Side-chain swaps in a minibinder against a UTRA domain-containing protein

The target is a UTRA domain-containing protein from Micromonospora.

Target sequence: MAGRDTAQLFTLGVELARIVDEVRARPPSPDEAELLDIEPGVSVLALRKTSIDITDRIVEVADVVFPGDRTELVYPAELKRWKP

Starting minibinder: DDDDDDDDIHEADFWGSKSDGTLKFVVKVRYKISNPEPDYIWVKFRFLFRDDDNTPLGLMIVSVLAPKDSDIEFEFEFSISKNYFYFEIEIID

Predicted starting complex, target first:
């Protein structure tokens, strides 16, 4: 499974500690409906991905909007033992 | 806003490749900060993704905390069912 996040900061030397995804369904804004070719009555899936570094500072926020009638968000969960 | 230096993208391979349904791309953006302060500034990017039929797939706005006078590189991954996609990018503020 490709669980790679898009919130990587490769050259800035920032070390990430955690990433928080918030997903909700909502009506599109007029601009979103036009840009995404969304039919009336169709909601969007809105994803906010917040990347937090090891000093507990937010370093990246991505707001992604998908047409709700043709988008799946998949979050695989590997059942790994917590034992370094 | 046209004060950003989109044309300063040094390694902008805007390509999609499908691996496990994941598209990976790298954007490198140079952003000049006119104020001599502070150490870090928020920079905002807007992406509109489309498939090979020009069907919109998604709209992404990314805010990144960047050091002053730095190059910004980041990697995005999407899981999509299409063989490839492309995107339009705009620095906004």
């Amino acid at each position: 499974m490709a669980g790679r996040d898009t919130a990587q900061l490769f050259t800035l030397g920032v070390e990430l500690a955690r990433i928080v995804d918030e997903v909700r369904a909502r009506p599109p804004s007029p601009d979103e409906a036009e840009l995404l070719d969304i039919e009336p009555g169709v909601s969007v899936l809105a994803l906010r991905k917040t990347s937090i570094d090891i000093t507990d500072r937010i370093v990246e926020v991505a707001d992604v909007v998908f047409p709700g009638d043709r988008t799946e968000l998949v979050y695989p969960a590997e059942l790994k033992r917590w034992k370094p | 806003d046209d004060d950003d230096d989109d044309d300063d993208i040094h390694e902008a391979d805007f390509w999609g490749s499908k691996s496990d349904g994941t598209l990976k791309f790298v954007v490198k953006v140079r952003y000049k900060i006119s104020n001599p302060e502070p150490d870090y500034i928020w920079v905002k990017f807007r992406f509109l993704f489309r498939d090979d039929d020009n069907t919109p797939l998604g709209l992404m706005i990314v805010s990144v905390l960047a050091p002053k006078d730095s190059d910004i590189e980041f990697e995005f991954e999407f899981s999509i069912s299409k063989n490839y996609f492309y995107f339009e990018i705009e620095i906004i503020d």

All structures and binding effects described here are predicted by computation, and none has been measured.

Problem 1. The starting binder is the first template, the design to beat. Its Val62 rests against target Glu60 and Ala62, and its Phe76 grazes that glutamate. Would you expect the swaps V62A and F76D to loosen its hold?

Solution. No, the predicted hold tightens, and both swaps enter the template. Binder Ala62 only brushes the target, while Asp76 sits near the like charge of target Glu60. These contacts do not explain the gain.

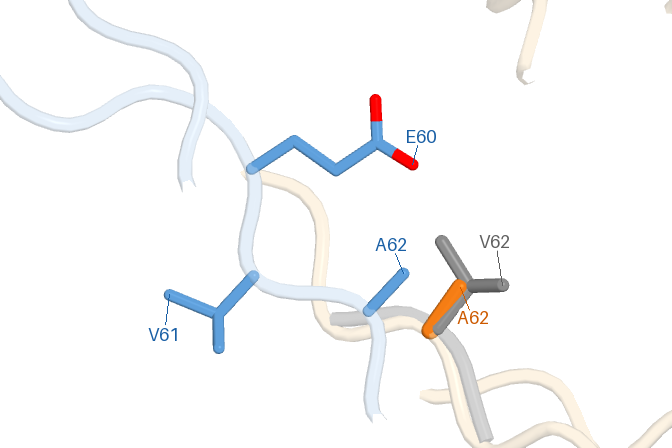
V62A beside target Glu60, Val61 and Ala62, with the old side chain gray, the new one orange and target residues blue. Dashes in these pictures mark polar contacts in a single prediction; the text counts only contacts that most of the models share.

Problem 2. On binder strand 4, Leu59 pairs its backbone with target Val65, and Met60 lies against target Ala62 and Val64. Explain whether the L59Y/M60N variant gains or loses affinity.

Solution. It loses a great deal of predicted affinity. Tyr59 keeps the pairing, meets target Leu35 and Leu36 and hydrogen-bonds to target Glu32, but binder Phe78 and Ile80 lose hydrophobic contacts. Polar Asn60 may suit target Val64 poorly, or the tyrosine may be too bulky.

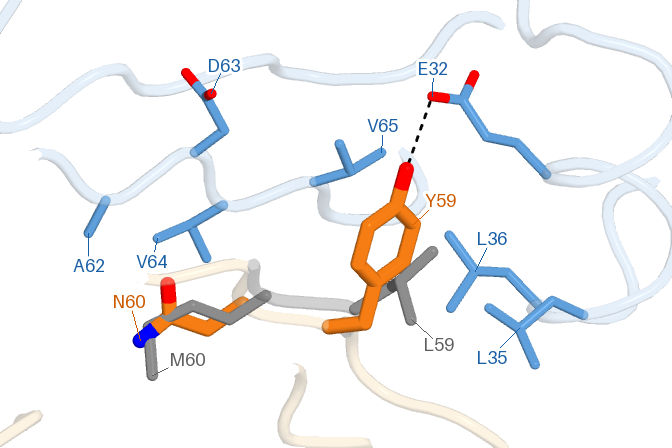
L59Y and M60N with target Glu32, Leu35, Leu36, Val64 and Val65.

Problem 3. Binder Ala62 skims target residues 60 to 62, and Phe78, on strand 5, sits against target Val64 and Phe66. Would the A62G/F78Y variant be preferred over the template?

Solution. No, the template is predicted to bind far better. Tyr78 trades target Phe66 for Leu47 and Lys49, while Gly62 makes little contact. The hydroxyl may draw the ring from its hydrophobic site, and flexible glycine may weaken the strand.

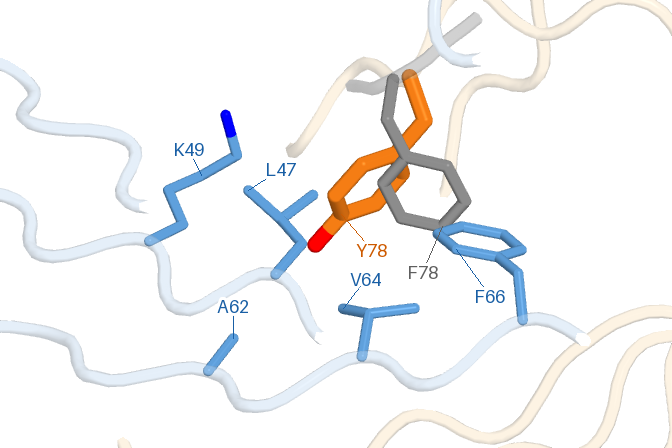
F78Y with target Leu47, Lys49, Val64 and Phe66.

Problem 4. Binder Glu77 lightly touches target Lys49, and neighboring Phe78 contacts target Val64 and Phe66. Would you expect E77K with F78R to loosen the binder's hold?

Solution. Yes, the modelled hold loosens. Lys77 grazes target Asp5, Thr6 and Ala7, Arg78 scarcely reaches the ring's former partners, and binder Ile80 leaves target Phe66. A charged side chain probably covers this nonpolar patch poorly.

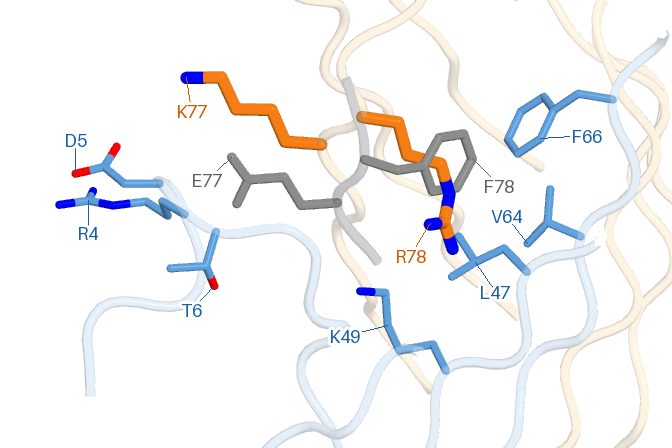
E77K and F78R with target Asp5, Thr6, Lys49, Val64 and Phe66.

Problem 5. Leu48, on binder strand 3, brushes Leu35 and Leu36 of a target helix, while binder Met60 covers target Ala62 and Val64. Explain whether the L48F/M60H variant gains or loses affinity.

Solution. It loses predicted affinity. Phe48 settles against target Leu35 and His60 keeps methionine's partners, but binder Phe78 loses target Val64 and binder Ile80 loses target Phe66. The same losses accompany M60N, suggesting that flexible, nonpolar methionine helps seat its neighbors.

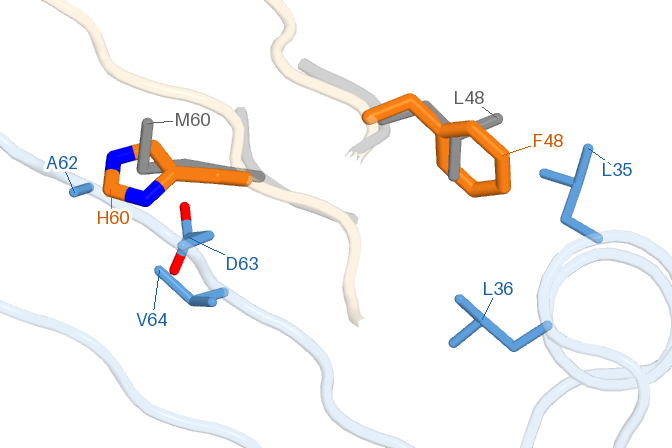
L48F and M60H with target Leu35, Leu36, Ala62 and Val64.

Problem 6. On binder strand 4, Gly58 grazes target Leu36, Val65 and Phe66, while the binder's Val64 meets target Leu12 and Glu60. Would the G58D/V64F variant be preferred for engaging the target?

Solution. No, the template is expected to bind better. Asp58 lies against target Val64 and Phe66, and binder Phe64 keeps only the glutamate contact. Placing a carboxylate among hydrophobic groups is probably costly, though losing target Leu12 may also matter.

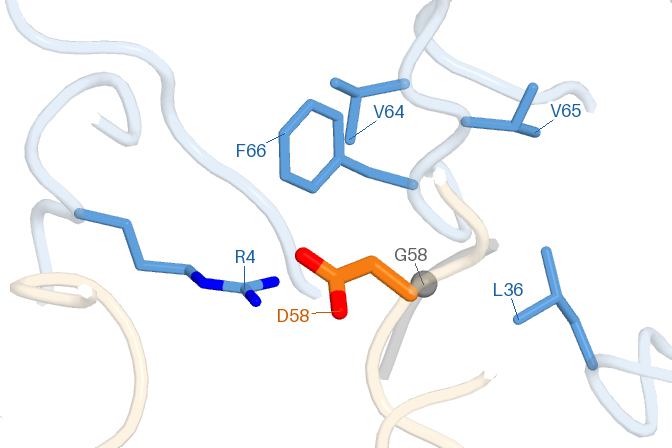
G58D with target Leu36, Val64, Val65 and Phe66.

Problem 7. Pro56, in a binder loop, nestles against target Leu35, Leu36 and Asp37, and its backbone hydrogen-bonds to target Arg70. Binder Phe74 skims target Thr11 and Glu60. Would you expect P56D with F74V to loosen the hold?

Solution. Yes, it is predicted to loosen. Asp56 retains only target Leu36, and binder Val74 brushes target Glu60. The likelier cause is the loss of proline, whose rigid, nonpolar ring suits the two leucines.

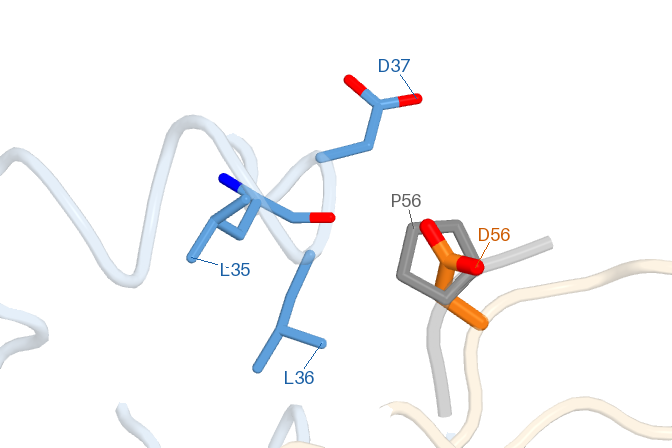
P56D with target Leu35, Leu36 and Asp37.

Problem 8. Lys24, in a binder loop, has no lasting target contact, and binder Gly58 only grazes target Leu36, Val65 and Phe66. Explain whether the K24A/G58A variant gains or loses affinity.

Solution. It gains predicted affinity and becomes the template. Ala24 meets target Val74, Ala58 rests on target Phe66, and binder Tyr31 gains a hydrogen bond to target Glu60. Each methyl group plausibly adds hydrophobic contact without crowding, but this trial cannot divide the credit.

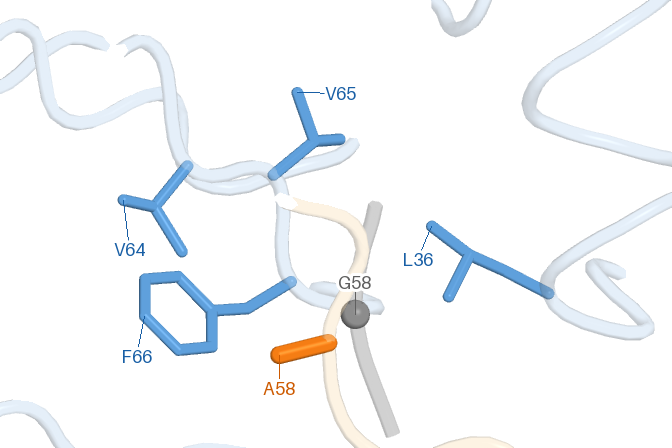
G58A with target Leu36, Val64, Val65 and Phe66.

Problem 9. On binder strand 5, Phe74 now contacts target Val14, Val59 and Glu60, while Ser79 touches target Val74 and pairs with its backbone. Would the F74V/S79P variant be preferred over the template?

Solution. Yes, it is computed to bind better, and both swaps are carried forward. Proline has no amide hydrogen and the pairing disappears, as does that between binder Ser81 and target Glu72. However, Pro79 lies against target Leu73 and Tyr75, and Ser81 gains target Thr71. These contacts may outweigh the lost bonds, since binder Val74 itself touches little.

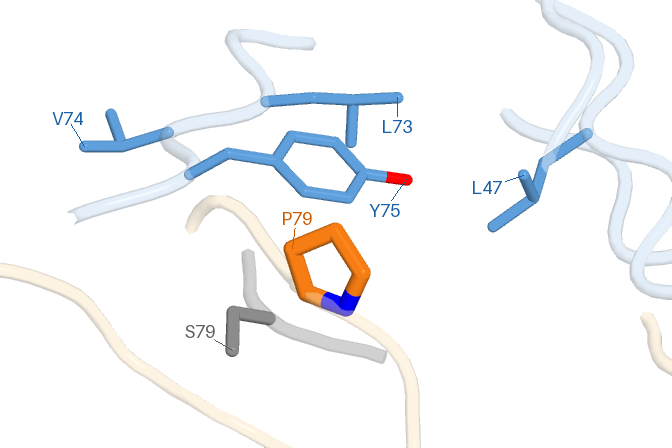
S79P with target Leu47, Leu73, Val74 and Tyr75.

Problem 10. Tyr31, on binder strand 2, now only brushes target Glu60, and binder Leu59 leans on target Glu32, Leu35 and Leu36. Would you expect Y31V with L59I to loosen the hold?

Solution. Yes, the predicted hold loosens sharply. Val31 has no stable contact, Ile59 keeps its backbone pairing but loses target Glu32, and binder Ala24 and Ser81 lose contacts too. Isoleucine branches nearer the backbone and may fit the helix less well, although removing tyrosine could also unsettle the binder.

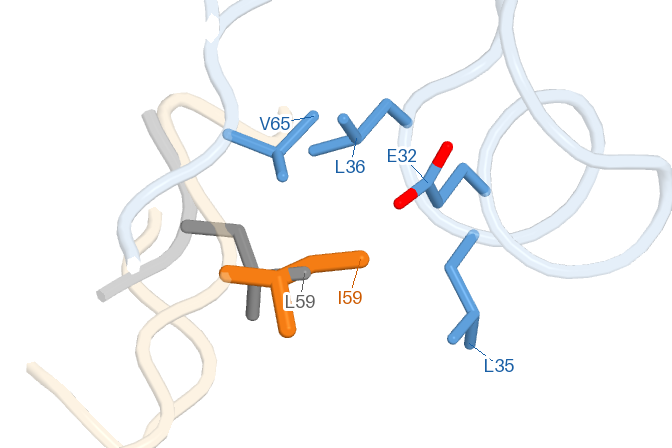
L59I with target Glu32, Leu35, Leu36 and Val65.

Problem 11. Binder Ala58 rests on target Phe66, and binder Val74 skims target Leu12 and Glu60. Explain whether the A58F/V74Y variant gains or loses affinity.

Solution. Its computed affinity falls steeply. Phe58 reaches target Val64 and Phe66, while Tyr74 makes only glancing contacts. Binder Phe78 loses target Phe66, and binder Pro79 trades target Leu73 for Val74. The added ring at 58 may compete with Phe78 for the same surface.

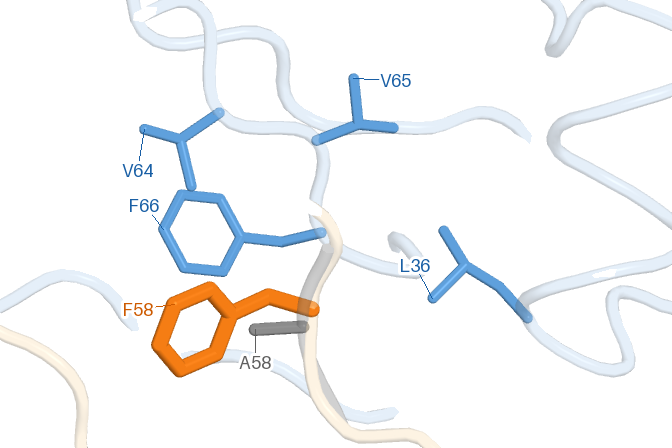
A58F with target Leu36, Val64, Val65 and Phe66.

Problem 12. Lys44, on binder strand 3, has no regular target partner. Ser81, in a binder loop, touches target Thr71 and hydrogen-bonds to the backbone of target Glu72. Would the K44R/S81Q variant be preferred?

Solution. No, the two designs are predicted to bind about equally, so the template stays. Arg44 remains unengaged, while Gln81 keeps serine's contacts and adds target Arg70. Glutamine probably fills the same hydrogen-bonding role. New contacts from binder Trp15, Lys18 and Ser19 bring no evident benefit.

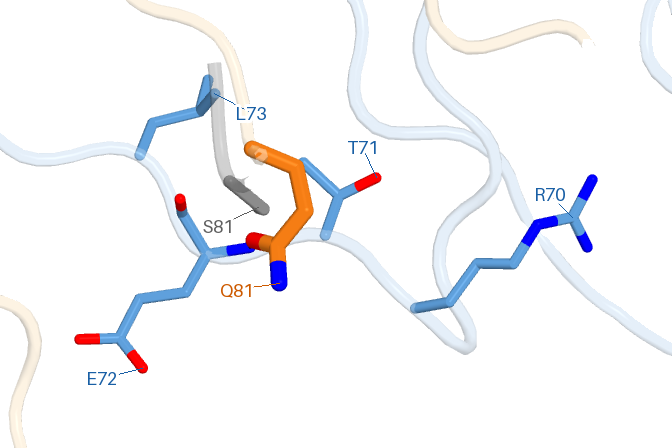
S81Q with target Arg70, Thr71, Glu72 and Leu73.

Problem 13. Trp15, on binder strand 1, makes no persistent contact in the template. Binder Leu65 lies against target Arg57 and Val59, pairing with the latter's backbone. Would you expect W15Y with L65R to loosen the hold?

Solution. No, the modelled hold is about unchanged, and the template is retained. Tyr15 stays off the target, and Arg65 preserves leucine's contacts despite the like charge of target Arg57. Its long aliphatic stem may stand in for leucine.

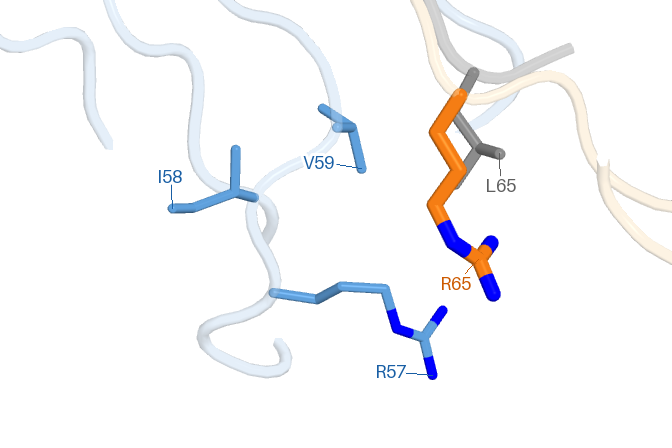
L65R with target Arg57, Ile58 and Val59.

Problem 14. Binder Leu59 contacts target Glu32, Leu35 and Leu36, and the backbone of binder Glu77 hydrogen-bonds to target Lys49. Explain whether the L59W/E77D variant gains or loses affinity.

Solution. It loses predicted affinity. Both new residues keep those contacts, but the binder shifts on the target, and its Phe78 leaves target Phe66 for Leu47 and Lys49. Making room for tryptophan may cause the shift, consistent with leucine fitting better than tyrosine or isoleucine here.

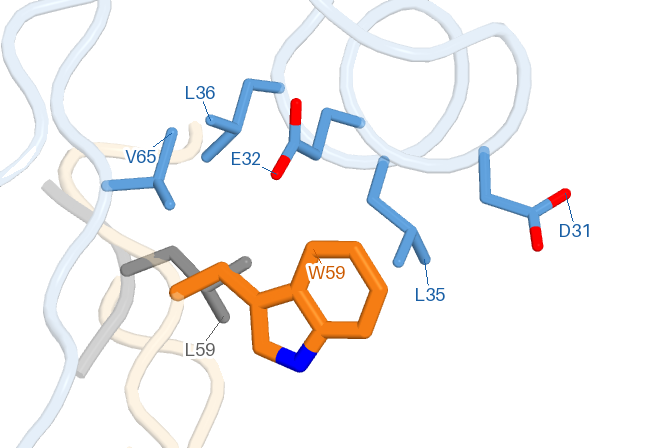
L59W with target Glu32, Leu35, Leu36 and Val65.

Problem 15. In the binder's loops, Thr55 grazes target Arg70, while Ser81 touches target Thr71 and bonds to the backbone of target Glu72. Would the T55I/S81M variant be preferred over the template?

Solution. No, the template is predicted to bind better. Ile55 still only grazes the arginine, and Met81 gives up both contacts for a faint touch on target Val74. Unlike serine and glutamine, methionine has no side-chain hydrogen-bond donor, which may explain the difference.

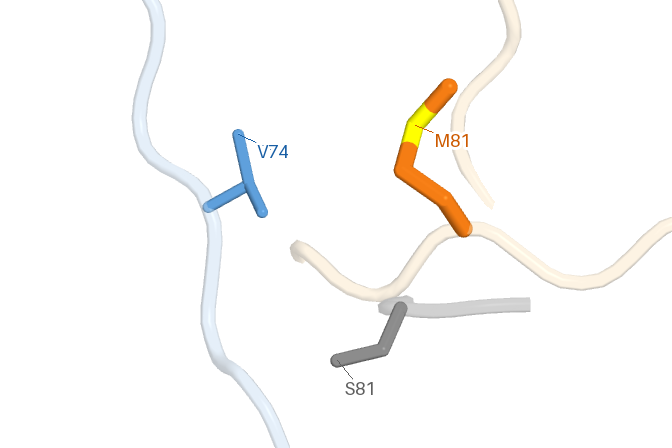
S81M near target Val74, with the old binder laid onto the new pose.

Problem 16. Binder Ala58 sits on target Phe66, and binder Asp76 lies near the like-charged target Glu60. Would you expect A58Q with D76Y to loosen the hold?

Solution. Yes, the computed hold loosens greatly, even though Tyr76 hydrogen-bonds to the glutamate. Gln58 spreads over target Val64 and Phe66, binder Phe78 loses that valine, and binder Ala24 and Glu77 each lose a contact. A larger, polar residue at 58 probably disturbs the patch, though an aromatic ring at 76 may also be unfavorable.

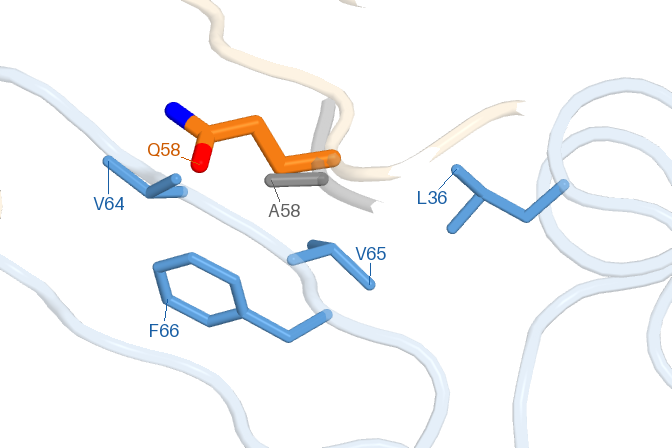
A58Q with target Leu36, Val64, Val65 and Phe66.

Problem 17. In the binder's loops, Ala24 touches target Val74 and Pro76, and Tyr40 skims target Arg57. Explain whether the A24S/Y40W variant gains or loses affinity.

Solution. Neither; predicted affinity is roughly conserved, and the template stands. Ser24 keeps the valine but loses the proline, while Trp40 lies more fully against the arginine. Both effects may be small, or they may cancel.

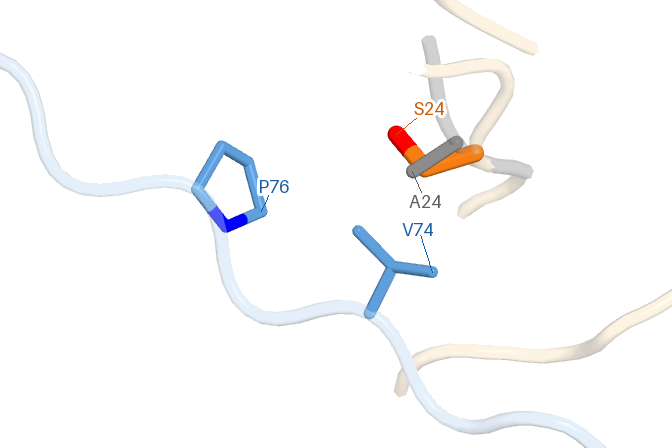
A24S with target Val74 and Pro76.

Problem 18. Binder Ala58 contacts target Phe66, while Glu73, on binder strand 5, has no consistent target partner. Would the A58L/E73K variant be preferred for engaging the target?

Solution. No, the template is expected to bind better. Lys73 reaches target Leu9, and Leu58 covers target Val64 and Phe66, but binder Phe78 loses Phe66. As with A58F, this suggests that even nonpolar bulk at 58 displaces a useful contact.

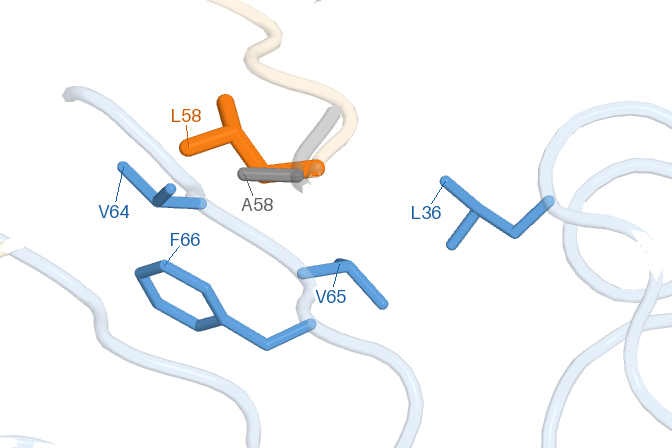
A58L with target Leu36, Val64, Val65 and Phe66.

The best design overall comes from trial 9. It carries K24A, G58A, V62A, F74V, F76D and S79P, has a confidently modelled interface, and is predicted to bind far better than the start.

Final sequence: DDDDDDDDIHEADFWGSKSDGTLAFVVKVRYKISNPEPDYIWVKFRFLFRDDDNTPLALMIASVLAPKDSDIEVEDEFPISKNYFYFEIEIID

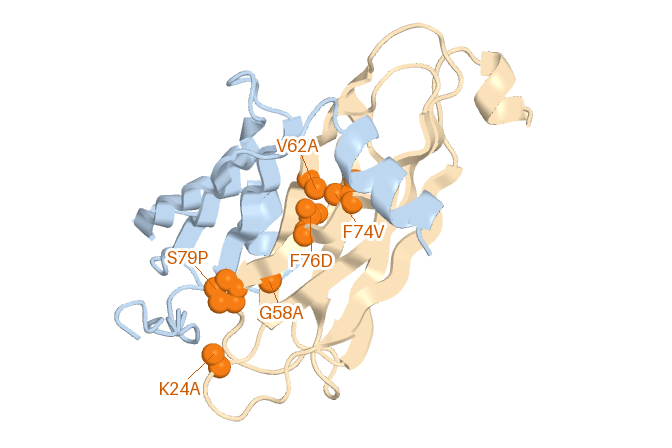
The whole final complex, with the target pale blue, the binder pale orange and side chains that differ from the start as orange spheres.

The predictions favor a binder that pairs strand to strand with this target, the backbones of binder Leu59, Ile61, Ser63 and Leu65 bonding to target Val65, Asp63, Val61 and Val59, respectively. Because the swaps come in pairs, the side-chain preferences around that seam are inferences.

On the binder, the predictions favor proline at 56 and leucine at 59 against the target's helical leucines, with methionine at 60 and phenylalanine at 78 over the patch of target Ala62, Val64 and Phe66. Alanine at binder position 58 seems just large enough to join that patch. Along the target loop from Thr71 to Pro76, they favor a small binder residue at 24, proline at 79 and a hydrogen-bond donor at 81. Binder Ala62 and Asp76 are favored together without a clear structural reason, and position 65 tolerates arginine.

The binder changes to avoid, by these predictions, are anything larger than alanine at 58, aspartate at 56, aromatic residues or isoleucine at 59, polar or charged groups at 60 and 78, and methionine at 81. A larger side chain often gains contacts of its own while its neighbors lose theirs, so each swap needs judging across the whole interface.